# Fitting a nanobody to a bacterial DUF433 protein

This site on a bacterial DUF433 domain-containing protein mixes greasy helical side chains with exposed loop backbone and charges of both signs. A binder has to cover the nonpolar surface while compensating any polar groups it cuts off from water.

The target sequence: MFQPTQYNLIQKTPGVCGGNARIRDTRIPVWTLVSFRQQGVSEQELLENYPGLNQQDLTAAWSYYAQHSAEIDQIIADDN

The starting nanobody (VHH): QVQLQESGGGLVQAGGSLRLSCAASGTFYKIYVMGWYRQAPGKERELVASITSHGNTYYADSVKGRFTISRDNAKNTVYLQMNSLKPEDTAVYYCAVEAFLSPYSAGFDEYWGQGTQVTVSS

All structures and binding effects here were computed, and none was measured. Residues are numbered sequentially along each chain, without an antibody numbering scheme. Each step mutated the current lead, the best nanobody up to that point.

## Step 1: Y58F

Y58F left predicted affinity about the same. Either ring at this CDR2 position rested against target P14, suggesting that the hydroxyl added little. The current lead kept tyrosine.

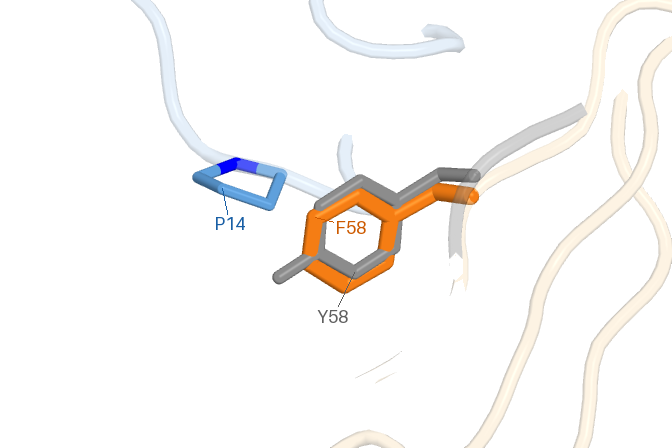
Y58F beside target P14, with the old side chain in gray, the new one in orange and the target in blue. Dashes in these pictures mark polar contacts in a single prediction; the text follows the consensus of the predictions, so the two can differ.

## Step 2: G107P

With G107P, the modelled interface deteriorated sharply, and the mutation was dropped. This CDR3 glycine had only grazed target R27, I28, P29 and Y50, yet the proline variant could not be placed reliably. Proline restricts the backbone and may have ruled out a shape the loop needed.

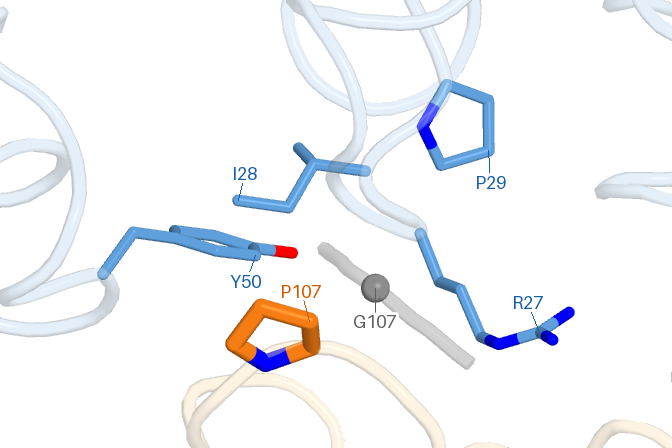
G107P with target R27, I28, P29 and Y50.

## Step 3: H54P

H54P raised predicted affinity and entered the current lead. In CDR2, histidine had touched target D78 and D79 and hydrogen-bonded to the D78 backbone. Proline kept only the packing against D78, so the contacts alone did not explain the gain. A stiffer loop is one possible reason.

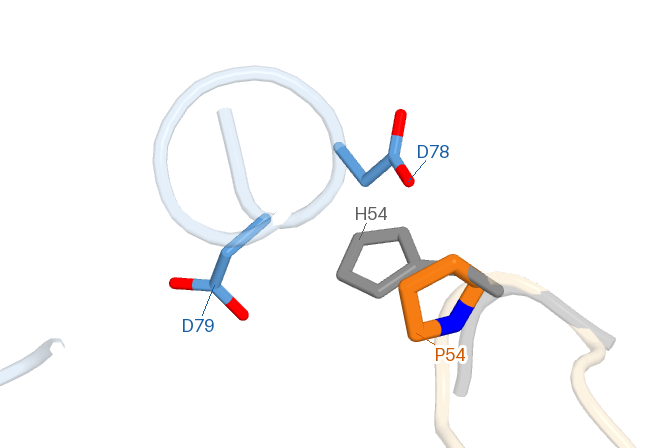
H54P beside target D78 and D79.

## Step 4: F100P and F108Y

The predicted effect of F100P with F108Y, both in CDR3, was negative, and neither was kept. Proline gave up F100's packing against target W31 and T32. Y108 preserved the old contacts with target C17, R27 and P29 and added a hydrogen bond to W31.

Elsewhere, binder V33 and L47 gained packing, while binder Y32 lost its hydrogen bond to target N20. Losing the F100 ring was a plausible cause, though it was not tested alone.

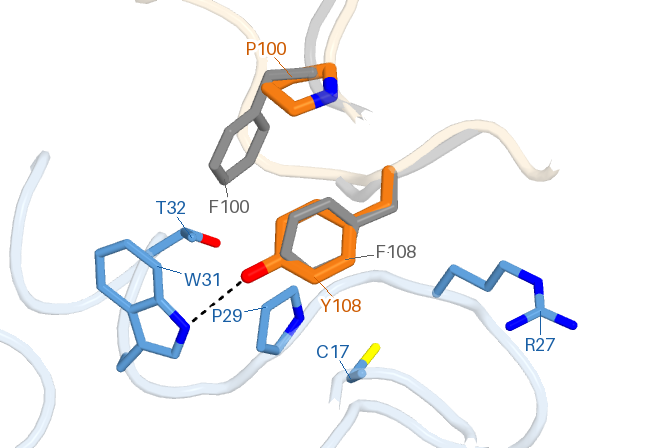
F100P and F108Y with target C17, R27, P29, W31 and T32.

## Step 5: F100H and G107N

Predicted affinity was much lower with F100H and G107N, so the current lead stood. Asparagine reached target I28, but histidine merely brushed T32, where phenylalanine had covered both W31 and T32. Both mutations brought polar groups toward largely nonpolar surface, and either could have been responsible.

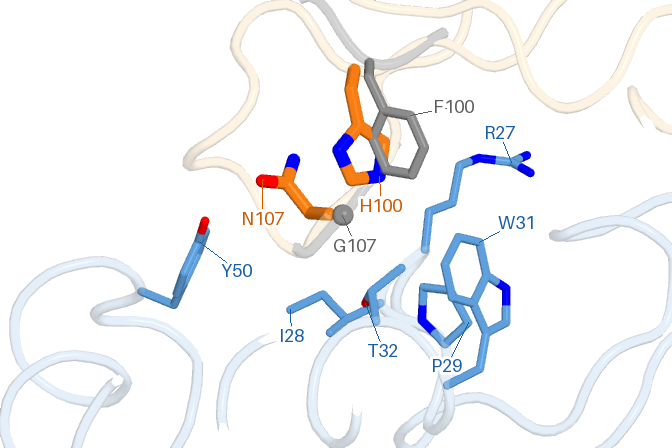
F100H and G107N near target I28, W31, T32 and Y50.

## Step 6: A106S and E110Y

Together, A106S and E110Y had a strongly negative predicted effect and were discarded. In CDR3, A106 had nestled against target F36 and Y50, while E110 formed a salt bridge with target R27. The variant had no dependable binding position. A hydroxyl in a greasy spot, or a bulky ring beside the arginine, might have been the trouble.

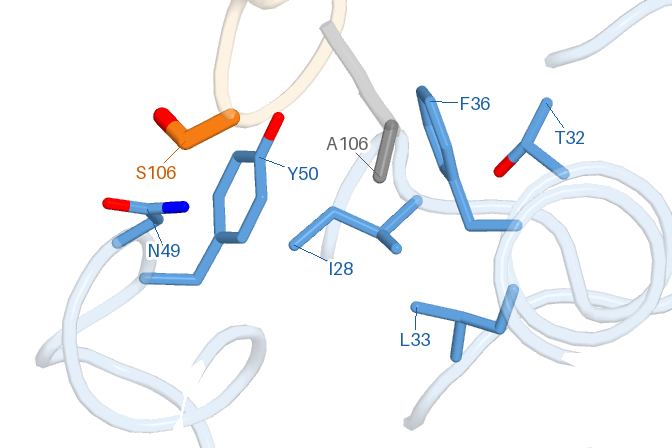
A106S overlaid on the earlier design's pose, with target I28, T32, L33, F36, N49 and Y50.

## Step 7: G107L

G107L lowered predicted affinity and was set aside. Leucine packed against target I28 and Y50, which glycine had only skimmed. The added hydrophobic contact may have come at the cost of crowding or backbone strain.

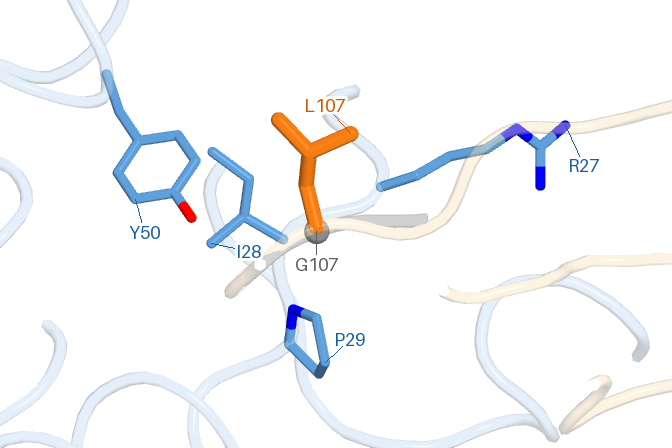
G107L among target R27, I28, P29 and Y50.

## Step 8: G107V

The modelled interface also deteriorated with G107V, and glycine stayed. Valine, though smaller than leucine, met the same target residues, I28 and Y50. Every replacement tried here had fared poorly, suggesting that the loop relied on glycine's small size or backbone freedom.

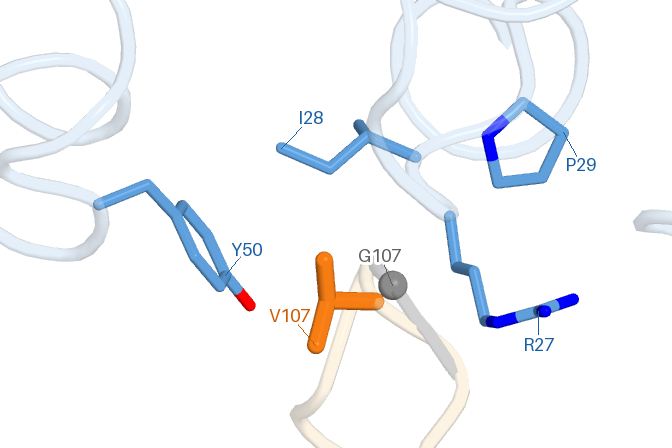
G107V beside target R27, I28, P29 and Y50.

## Step 9: E98F and F108R

Combining E98F and F108R made predicted affinity far lower, and both were rejected. In CDR3, E98 had touched target V16, hydrogen-bonded to the C17 backbone and formed a salt bridge with R27. No reliable arrangement emerged for the variant. Phenylalanine cannot supply those polar bonds, and the new arginine might have repelled target R27, but the two effects could not be separated.

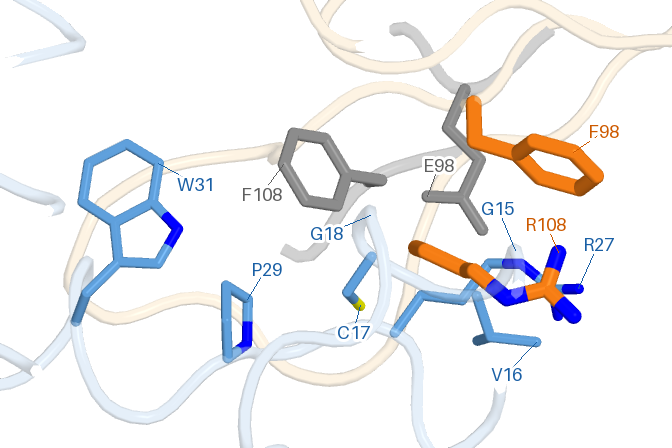
E98F and F108R overlaid on the earlier design's pose, near target V16, C17, R27, P29 and W31.

## Step 10: A106V and E110L

The modelled interface improved with A106V and E110L, and both joined the current lead. Valine retained alanine's backbone hydrogen bonds to target T32 and Y50 and extended its packing from F36 and Y50 to I28 and L33. Leucine still lay against target R27, without the salt bridge.

Filling the hydrophobic patch more fully was a likely benefit, although neither mutation was isolated. In this pairing, the charge at binder position 110 was dispensable.

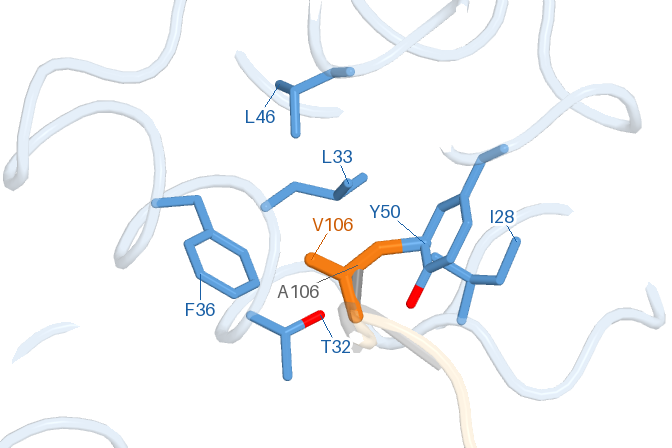
A106V with target I28, T32, L33, F36, L46 and Y50.

## Step 11: E98T

E98T had a large negative predicted effect and was not adopted. The nanobody shifted to a different pose, with threonine against target F36 in place of glutamate's contacts with V16, C17 and R27. Short and neutral, threonine probably lacked the reach and charge to anchor that loop.

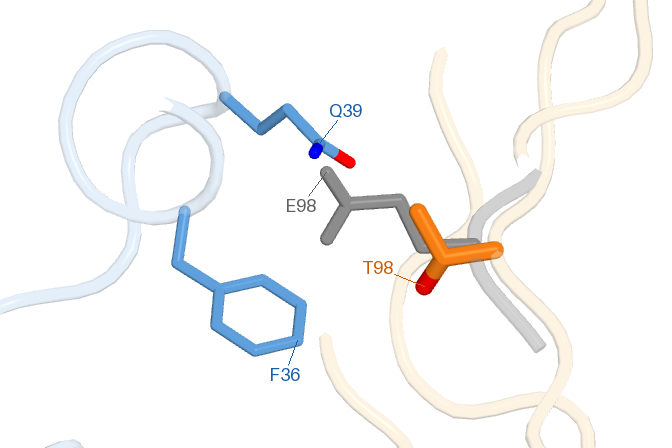
E98T with target F36 and Q39, the old binder overlaid on the new pose.

## Step 12: P54G and Y104L

Predicted affinity was lower after P54G and Y104L, leaving the current lead unchanged. Glycine lost proline's packing against target D78. In CDR3, Y104 had only brushed target F36 in this lead, whereas L104 made a backbone hydrogen bond to target Y50. Binder Y32 also gained contact with target D79. A looser CDR2 may have outweighed these additions, though the leucine could also have contributed.

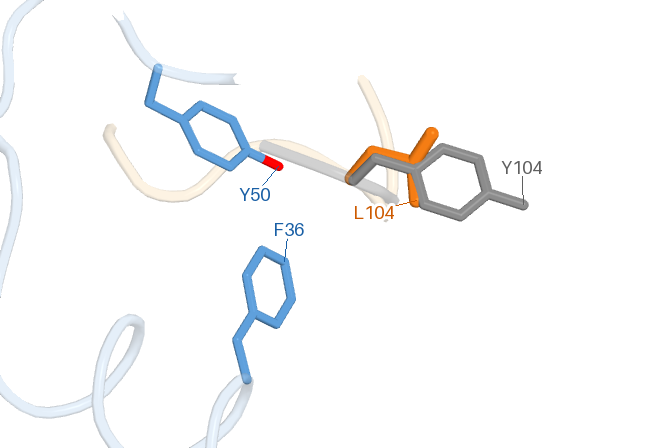
Y104L beside target F36 and Y50.

## Step 13: F108L

The predicted effect of F108L was positive, and it was carried forward. Leucine kept the packing against target C17 and the backbone-to-backbone hydrogen bond with R27 but lost the contact with P29. Meanwhile, binder T52 came to rest on target G18. The smaller side chain may have let the surfaces settle closer together.

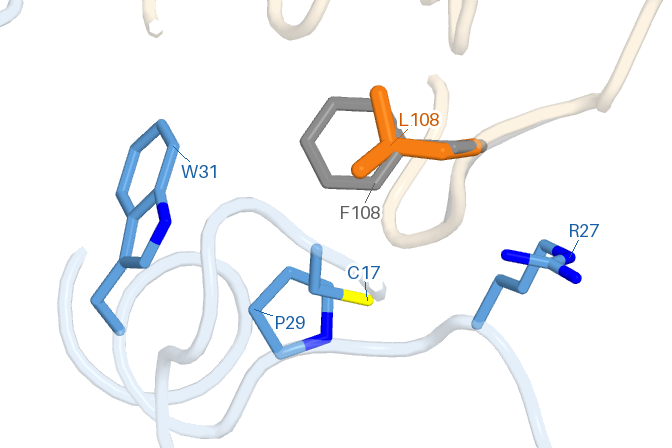
F108L with target C17, R27, P29 and W31.

## Step 14: V33T

V33T left the modelled interface about as good as before, so valine remained in CDR1. Threonine traded contact with target C17 for packing against G18 and a hydrogen bond to its backbone. Binder E98 also bonded to that backbone but lost its packing against target R27. These exchanges apparently cancelled out.

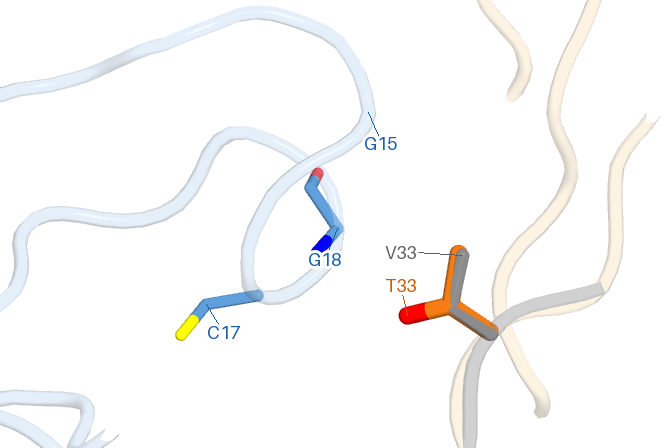
V33T near target G15, C17 and G18.

## Step 15: Y104F

Y104F had a neutral predicted effect and was not retained. Both residues hydrogen-bonded to target Y50 through their backbone, which probably explains why removing the side-chain hydroxyl mattered little.

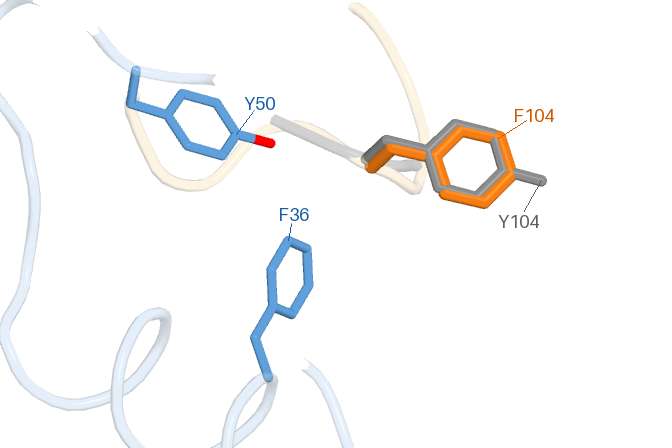
Y104F with target F36 and Y50.

## Step 16: Y58E

Predicted affinity was essentially unchanged by Y58E, and tyrosine stayed. Glutamate still touched target P14 and added a hydrogen bond to the G15 backbone. Binder framework residues Y37 and L47 also engaged G15, but binder T52 and E98 lost packing against target G18 and V16, respectively. The gains and losses seemed to balance.

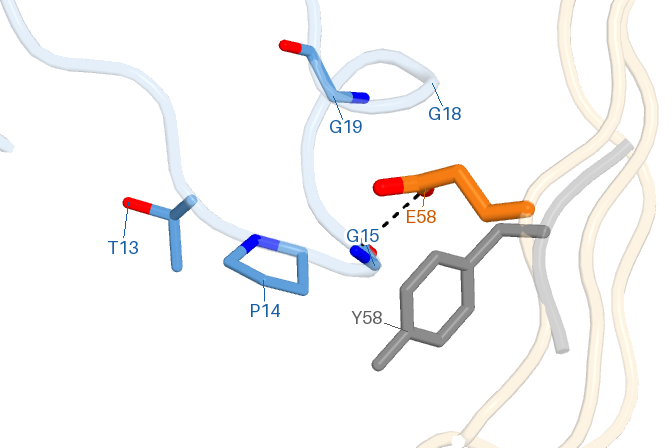
Y58E beside target T13, P14, G15, G18 and G19.

## The resulting design

The best design came from step 13 and carried H54P, A106V, F108L and E110L. Its interface was modelled with confidence, and its predicted affinity was far higher than the starting nanobody's.

The final sequence: QVQLQESGGGLVQAGGSLRLSCAASGTFYKIYVMGWYRQAPGKERELVASITSPGNTYYADSVKGRFTISRDNAKNTVYLQMNSLKPEDTAVYYCAVEAFLSPYSVGLDLYWGQGTQVTVSS

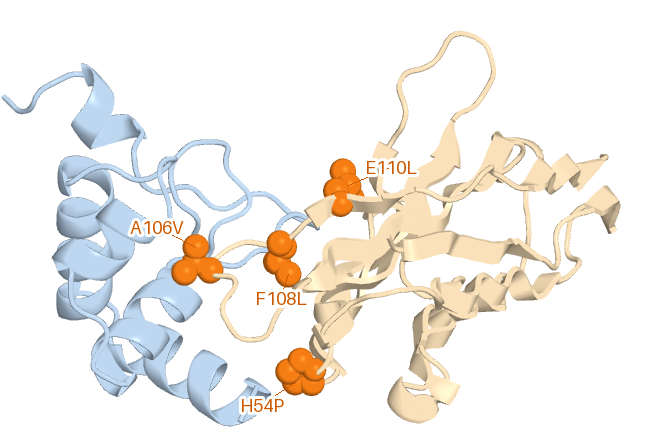
The final complex, with the target in pale blue, the binder in pale orange and the side chains changed from the start as orange spheres.

## What this target wants from a binder

The predictions favored an interface carried mainly by CDR3. Its polar anchor was glutamate at 98, reaching target R27 and the C17 backbone. Around it, the favored side chains were nonpolar: phenylalanine at 100 against target W31 and T32, valine at 106 against target I28, L33, F36 and Y50, and leucines at 108 and 110 against target C17 and R27. The evidence for positions 100, 106 and 110 came only from paired mutations.

Loop shape appeared to matter too, with glycine preferred at binder position 107 and proline at 54. Position 58 tolerated phenylalanine or glutamate, 33 accepted threonine, and 104 did not need its hydroxyl.

The predictions argued against replacing binder E98 or G107 and, less directly, against removing F100 or putting polar groups on the hydrophobic patches. Extra contacts alone were a poor guide: H54P and F108L each gave up a contact and still raised predicted affinity.